# A nanobody against a Snodgrassella DUF4279 domain-containing protein

Target sequence: METTSVKVAFDIYGEHFQPSAITDLLNVLPNSTIIKGIVPEGKNWPAVETKWRIDTGYEKSDDINIQLKKIIGLIQGKEDILNRIRSELNIDMLFDVVIRLENDEYPVMRLKPDVLKFIASISADIDFNVY

Starting nanobody (VHH): EVQLVESGGGLVQPGGSLTLSCAASGFTFSLYIMAWYRQAPGKKRELVAGIFSDGLPVYMDSVKGRFTISRDNAKNSVYLQMNSLRAEDTAVYYCAAAKYIGHSSDRVREYWGQGTLVTVSS

Structure prediction before any mutation:
Amino acid sequence: METTSVKVAFDIYGEHFQPSAITDLLNVLPNSTIIKGIVPEGKNWPAVETKWRIDTGYEKSDDINIQLKKIIGLIQGKEDILNRIRSELNIDMLFDVVIRLENDEYPVMRLKPDVLKFIASISADIDFNVY
Amino acid sequence: EVQLVESGGGLVQPGGSLTLSCAASGFTFSLYIMAWYRQAPGKKRELVAGIFSDGLPVYMDSVKGRFTISRDNAKNSVYLQMNSLRAEDTAVYYCAAAKYIGHSSDRVREYWGQGTLVTVSS
Repeated sequence: METTSVKVAFDIYGEHFQPSAITDLLNVLPNSTIIKGIVPEGKNWPAVETKWRIDTGYEKSDDINIQLKKIIGLIQGKEDILNRIRSELNIDMLFDVVIRLENDEYPVMRLKPDVLKFIASISADIDFNVY
Repeated sequence: EVQLVESGGGLVQPGGSLTLSCAASGFTFSLYIMAWYRQAPGKKRELVAGIFSDGLPVYMDSVKGRFTISRDNAKNSVYLQMNSLRAEDTAVYYCAAAKYIGHSSDRVREYWGQGTLVTVSS
């Protein structure tokens, strides 16, 4: 029986930056990068923004905080660098929570205070996509 | 009702030129990527050229230097100037529009025209 799965991604995105600069500044390897104007593999439309992404991949989960904390753990302690990147490179940051539902079984979606505090500390958005 | 209406297709000799036009209505044109796709018989539809809302164009490699995409946001229109046409450019050309919904790569609002036939033959 298939079970609900969750993927959390953290995106740094904007019009005109080099994703390799983000990697160098954070000392964190991305799972993927996208360059504005290039059609990403498996897609039909050119990307409208350049993007640097880390993600958990899809994991069986009953609580989105599990995947959120995995991603935050990769960038925890880097809040000052992340805020400097946002202001200096004119980029934005987003947590993308993607849920693949099975049998209408939602995971826990109550965000814990430490997760909320981290997201706010870097002025990041959070987005939810439920399939 | 959203409409994308292509025009300008036809029969042309190799080395010739055509201008395709697409008139758009029913959506906020200036917020959308506009594009031309083509589909030859028995082949998959492929992106020929696209133009972002800010006017930045993108082209497939085989048409660079020969085709020019442009848009006129005041007229809600997108154009494809096709020069130095070759037999392999023969296809039905589709005007298309897309807007990303948020920053997820899984969500695109898209609209498609009905196509205009371009035939390049002696």

The site centred on the target loop from Lys36 to Glu49, together with neighbouring strands. Target Trp45 met residues from the binder's CDR1, CDR3 and framework, while CDR2 lay against target Lys36, Gly37 and Pro46.

All structures were computer models, and the effects on binding were predicted from them, not measured. Numbering is sequential along each chain and follows no antibody scheme. Each variant was built on and compared with the best design so far, called the template.

## The Trp45 loop and its flanks

In the starting binder, Leu56 grazed target Lys36 and Glu110 hydrogen-bonded to target Trp45. Consider L56T+E110I, which greatly worsened predicted binding. No reliable pose emerged. Isoleucine cannot accept that hydrogen bond, a plausible cause, though neither mutation was tested alone.

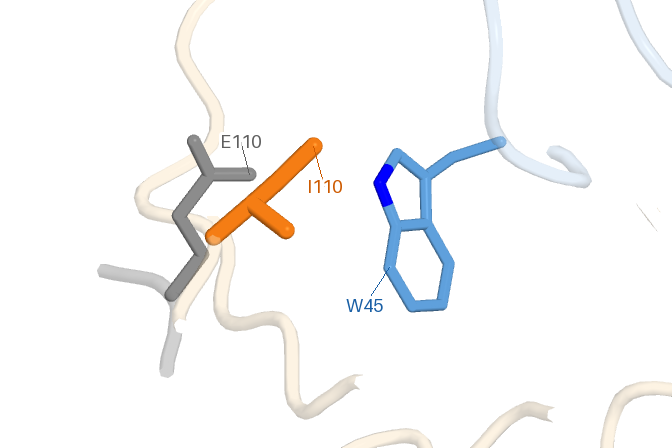
E110I is shown beside target Trp45, with the old side chain gray, the new one orange and the target blue. Each close-up shows one of several predicted models, with close polar atoms joined by dashes; only those that persist from model to model count as bonds in the text.

S105I replaced a binder serine that only brushed target Lys43. Against the template, predicted binding was stronger, and this variant became the new template. Ile105 packed against target Ile34 and Lys43, suggesting that it covered nonpolar surface beyond serine's reach.

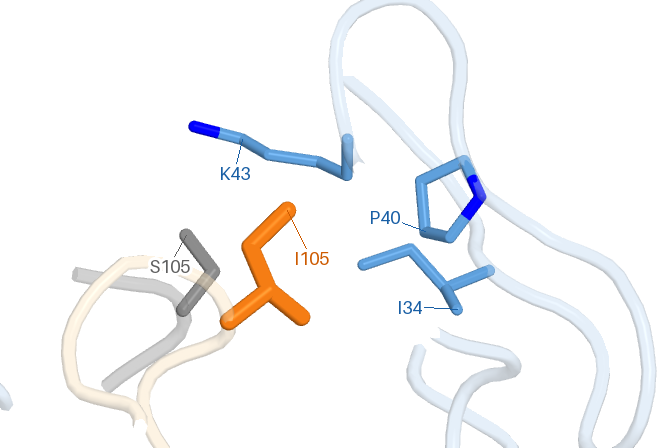
S105I is shown with target Ile34, Pro40 and Lys43.

I33L+A98R changed binder Ile33, which lay against target Trp45 and Val48, and Ala98, also against Trp45. Once the pair was introduced, the nanobody became a far weaker binder in the prediction, with no dependable placement. Arginine may have crowded the tryptophan, though leucine's different branching could also have mattered.

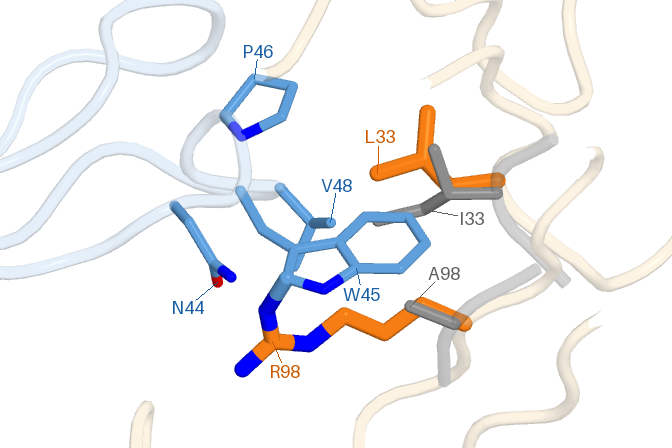
I33L+A98R is shown with target Asn44, Trp45, Pro46 and Val48.

V58T+H103V altered binder Val58, which rested on target Gly37 and Pro46, and His103. The histidine hydrogen-bonded to target Tyr13 and Glu49, packed against Tyr13 and Leu94, and made a backbone hydrogen bond with Lys51. In the template, the pair seemed highly unfavorable to modelled binding. The pose was uncertain, but valine lacks histidine's polar atoms, and threonine may have suited a nonpolar contact poorly.

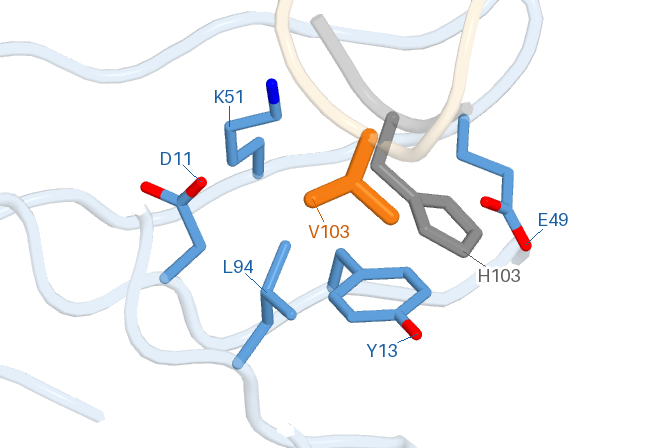
H103V is shown with target Tyr13, Glu49, Lys51 and Leu94.

A97I+E110Y enlarged binder Ala97, which scarcely reached target Trp45, and Glu110, that tryptophan's hydrogen-bond partner. This variant's predicted engagement with the target faded sharply, leaving no convincing pose. Added bulk or loss of the carboxylate could have been responsible.

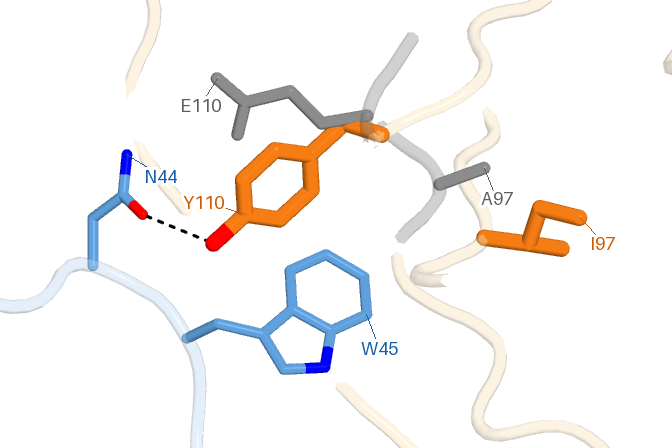
A97I+E110Y is shown with target Asn44 and Trp45.

## CDR3 and the surrounding target surface

Binder Tyr100 hydrogen-bonded to the backbone of target Trp45 and Pro46 and lay across Pro46, Ala47 and Val48, while binder Ile105 touched target Ile34 and Lys43. Consider Y100E+I105E, which made computed binding far worse. Glu105 kept its packing partners and added a salt bridge to target Lys51, but Glu100 retained only the Val48 contact. The new ion pair apparently could not repay the loss of tyrosine's ring and hydroxyl.

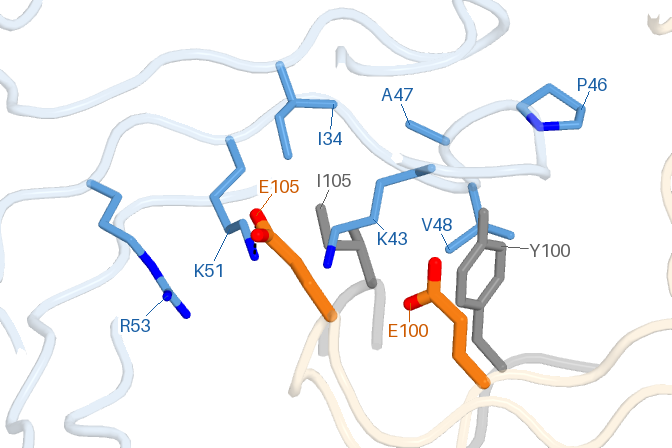
Y100E+I105E is shown with target Ile34, Lys43, Pro46, Val48 and Lys51.

D106N+R107Y replaced binder Asp106, salt-bridged to target Lys43, and Arg107, which skimmed target Asn129 and Tyr131. Compared with the template, predicted binding was much weaker, and the complex could not be modelled confidently. Neutral asparagine cannot form a salt bridge, which may explain part of the loss.

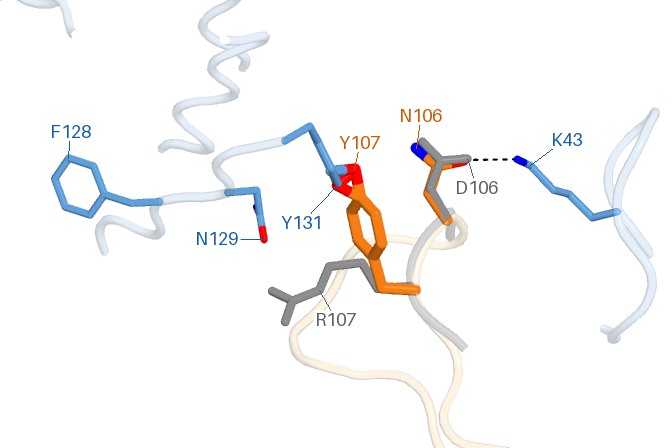
D106N+R107Y is shown with target Lys43, Asn129 and Tyr131.

A35V+D106Y changed binder Ala35, which sat against target Trp45, and the same salt-bridging aspartate. With both in place, the nanobody became a weaker predicted binder. Tyr106 traded the bridge for hydrogen bonds to target Lys7 and Arg53. Val35 still touched Trp45, but binder Ile33 and Tyr37 no longer packed there, so the larger side chain may have nudged the ring away from them.

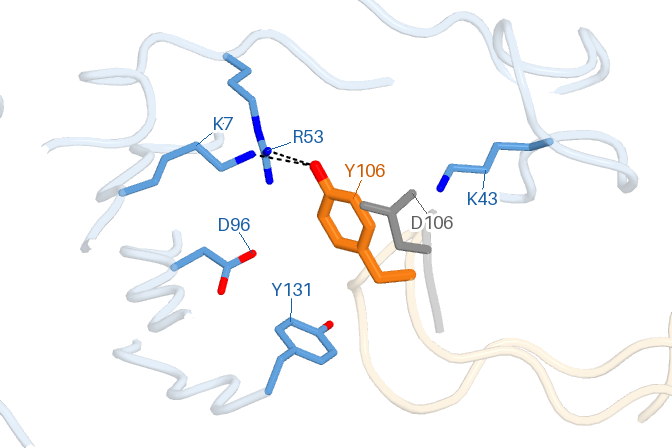
D106Y is shown with target Lys7, Lys43 and Arg53.

A98L+R107F replaced binder Ala98, against target Trp45, and Arg107, at the fringe of target Asn129 and Tyr131. The combination appeared very unfavorable to computed binding and gave no trustworthy pose. As with arginine earlier, position 98 may have lacked room, although both variants carried another mutation.

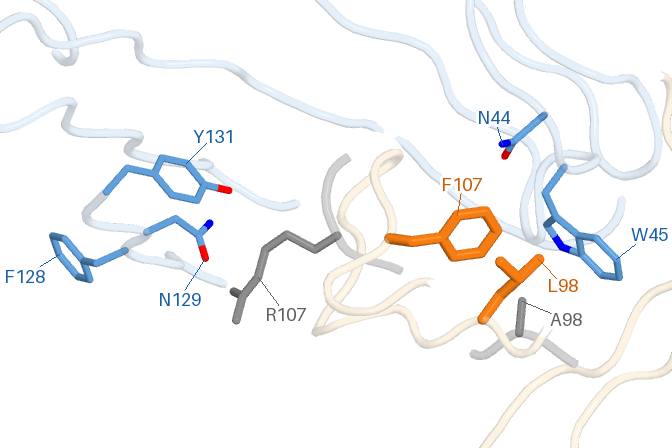
A98L+R107F is shown with target Trp45, Asn129 and Tyr131.

S104I+D106Y changed binder Ser104, in slight contact with target Lys51, and Asp106, paired with target Lys43. The variant's modelled engagement fell steeply, and its placement was unresolved. Every variant lacking Asp106 fared worse, consistent with a useful salt bridge, though none isolated it.

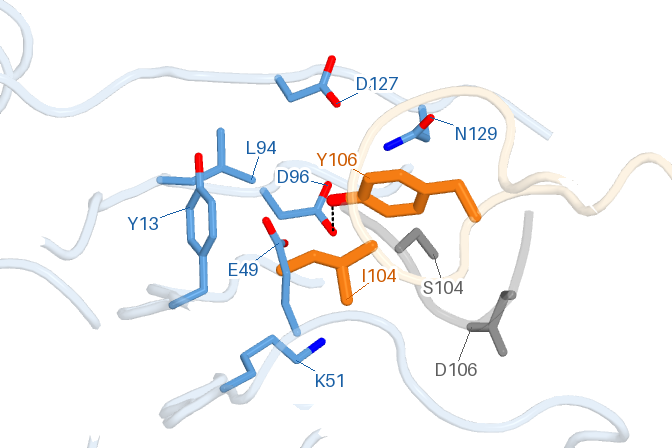
S104I+D106Y is shown with target Tyr13, Glu49, Lys51 and Asn129.

Binder Leu56 lightly touched target Lys36, whereas Tyr100 held the target stretch from Trp45 to Val48. Consider L56G+Y100L, which severely reduced predicted binding and yielded no reliable structure. Leucine cannot reproduce tyrosine's side-chain hydrogen bonds, and glycine may have loosened CDR2.

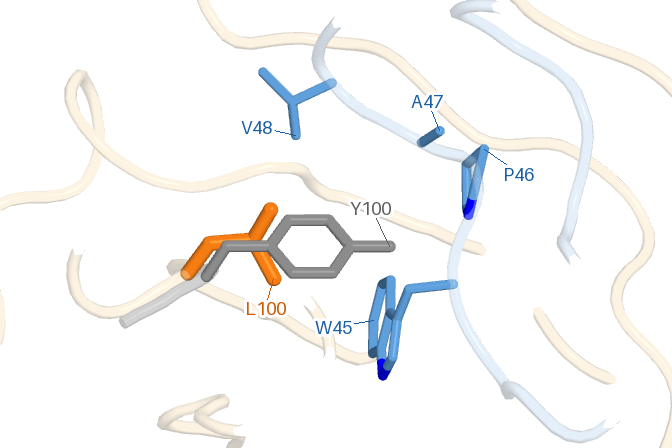
Y100L is shown with target Trp45, Pro46, Ala47 and Val48.

## The patch at target Tyr13 and Glu49

H103K exchanged only the binder histidine that contacted target Tyr13, Glu49, Lys51 and Leu94. Relative to the template, expected binding was weaker. Lys103 packed against Tyr13 and Leu94 and formed a salt bridge with Glu49, but the hydrogen bonds to Tyr13 and Lys51 were gone. This patch probably valued histidine's shape and hydrogen-bond geometry above a complementary charge.

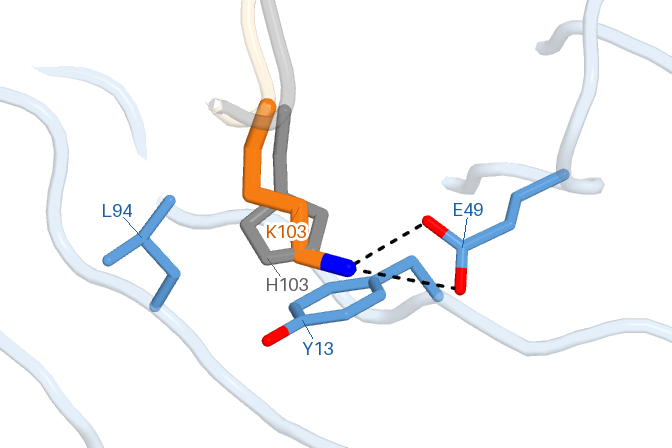
H103K is shown with target Tyr13, Glu49 and Leu94.

Y100M+H103E replaced that histidine together with the binder tyrosine lying along target Pro46 to Val48. Once these mutations were made, the nanobody was predicted to bind far more weakly. No pose was dependable, but methionine lacks the hydroxyl, and glutamate might have been repelled by target Glu49.

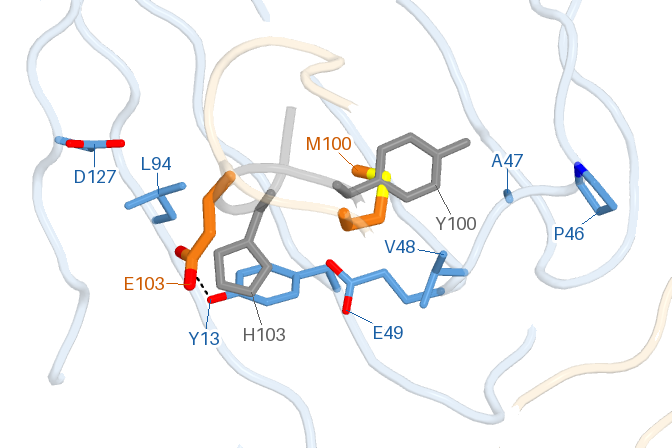
Y100M+H103E is shown with target Tyr13, Pro46, Val48 and Glu49.

I33V+H103W shortened binder Ile33, against target Trp45 and Val48, and enlarged His103, bonded to target Tyr13 and Glu49. Placed in the template, the pair seemed strongly detrimental to predicted binding, and its contacts could not be assigned. Valine may have left a gap, or tryptophan may have been too large.

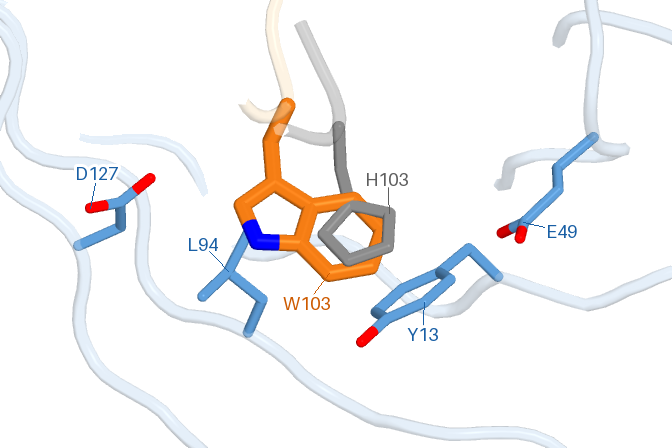
H103W is shown with target Tyr13, Glu49 and Leu94.

## Around target Trp45, Lys36 and Asn129

E110D shortened the binder's hydrogen-bond partner for target Trp45. This variant's predicted engagement remained about steady, and the template kept Glu110. Asp110 preserved the bond and also packed against the tryptophan. Alongside the isoleucine and tyrosine variants, this suggested that the carboxylate mattered more than its exact reach.

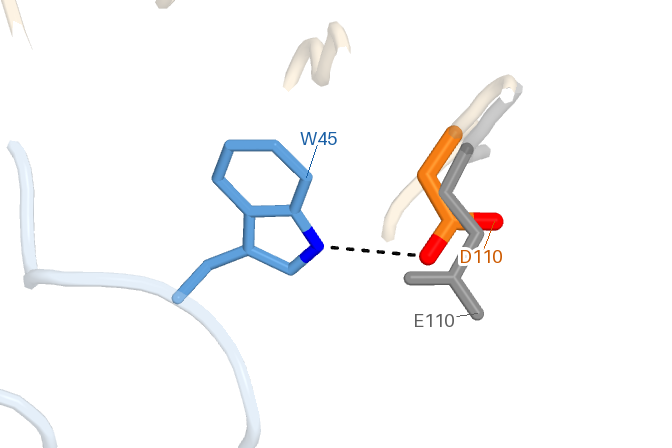
E110D is shown with target Trp45.

Binder Phe52 lay against target Lys36, Gly37, Pro46, Ala47 and Val48, while Lys99 had no consistent target contact. Consider F52L+K99I, which greatly improved predicted binding and was carried into the template. Leu52 kept contact with Lys36, Pro46 and Val48, binder Leu56 now packed against Lys36, and Ile99 made no lasting contact. The smaller leucine may have let CDR2 settle closer, or Ile99 may have steadied CDR3. The contacts alone did not explain so large a gain, and neither mutation was isolated.

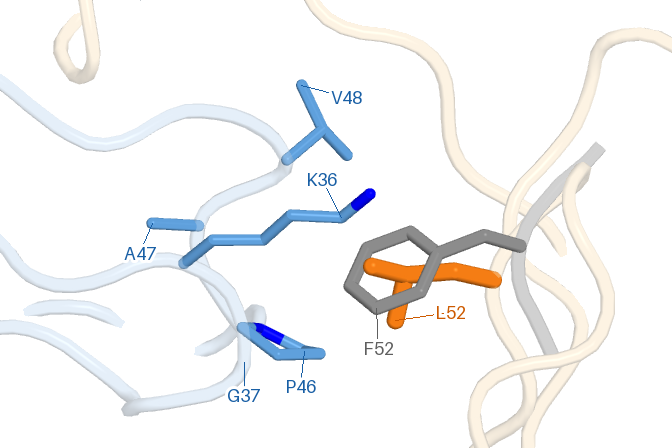
F52L is shown with target Lys36, Gly37, Pro46, Ala47 and Val48.

R107L replaced a binder arginine that, in this template, hydrogen-bonded to target Asn129. Set against the template, computed binding was weaker, so Arg107 stayed. Leu107 found no stable partner, and binder Ile105 exchanged its packing against target Pro40 and Lys43 for Lys51. Arginine may therefore have helped position the loop as well as supplying a bond.

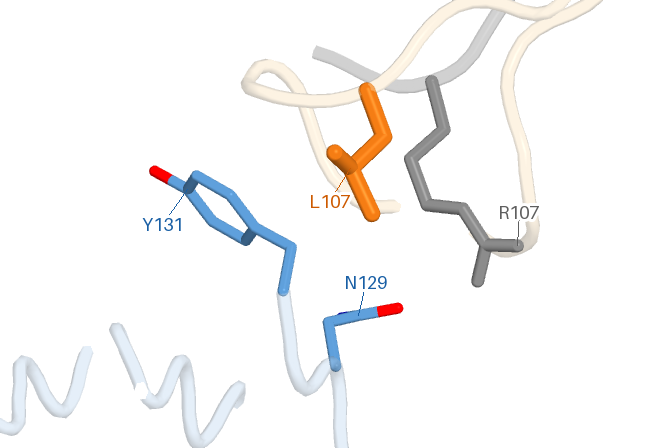
R107L is shown with target Asn129 and Tyr131.

## The interface as a whole

The best design carried S105I+F52L+K99I. Its predicted binding was far better than that of the starting nanobody, and its interface was modelled with moderate confidence.

Final sequence: EVQLVESGGGLVQPGGSLTLSCAASGFTFSLYIMAWYRQAPGKKRELVAGILSDGLPVYMDSVKGRFTISRDNAKNSVYLQMNSLRAEDTAVYYCAAAIYIGHSIDRVREYWGQGTLVTVSS

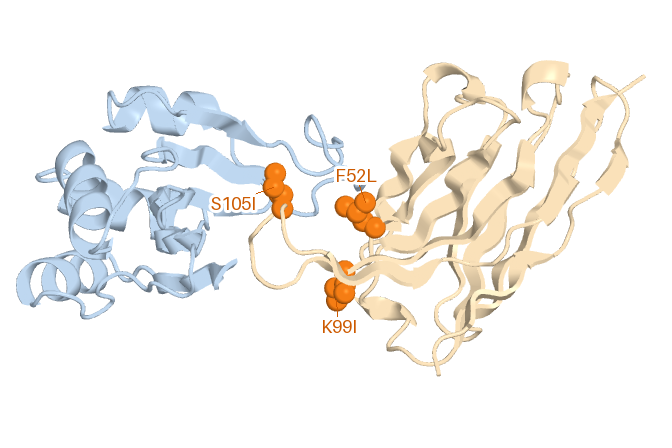
The final complex is shown with the target pale blue, the binder pale orange and the side chains of S105I+F52L+K99I as orange spheres.

The predictions favored a close enclosure of target Trp45 by binder Ile33, Tyr37 and small alanines at 35, 96 and 98, with either glutamate or aspartate at 110. Binder Tyr100 supplied a ring and hydroxyl for the adjoining target loop, and His103 a compact, hydrogen-bonding ring for target Tyr13 and Glu49.

Around this core, the favored design had aliphatic side chains at binder positions 52, 56 and 58, against target Lys36, Gly37, Pro46 and Val48, and at 105, against target Ile34, Pro40 and Lys43. Ile99 accompanied Leu52 without steadily touching the target. Binder Asp54 and Asp106 paired with target Lys36 and Lys43, respectively, although Asp54 also lay near the like charge of target Glu15. Binder Arg107 reached target Asn129.

The predictions argued against lysine at 103 and leucine at 107. Less directly, because the evidence came from paired mutations, they also argued against adding bulk around target Trp45, replacing binder Tyr100, or removing the carboxylates at 106 and 110.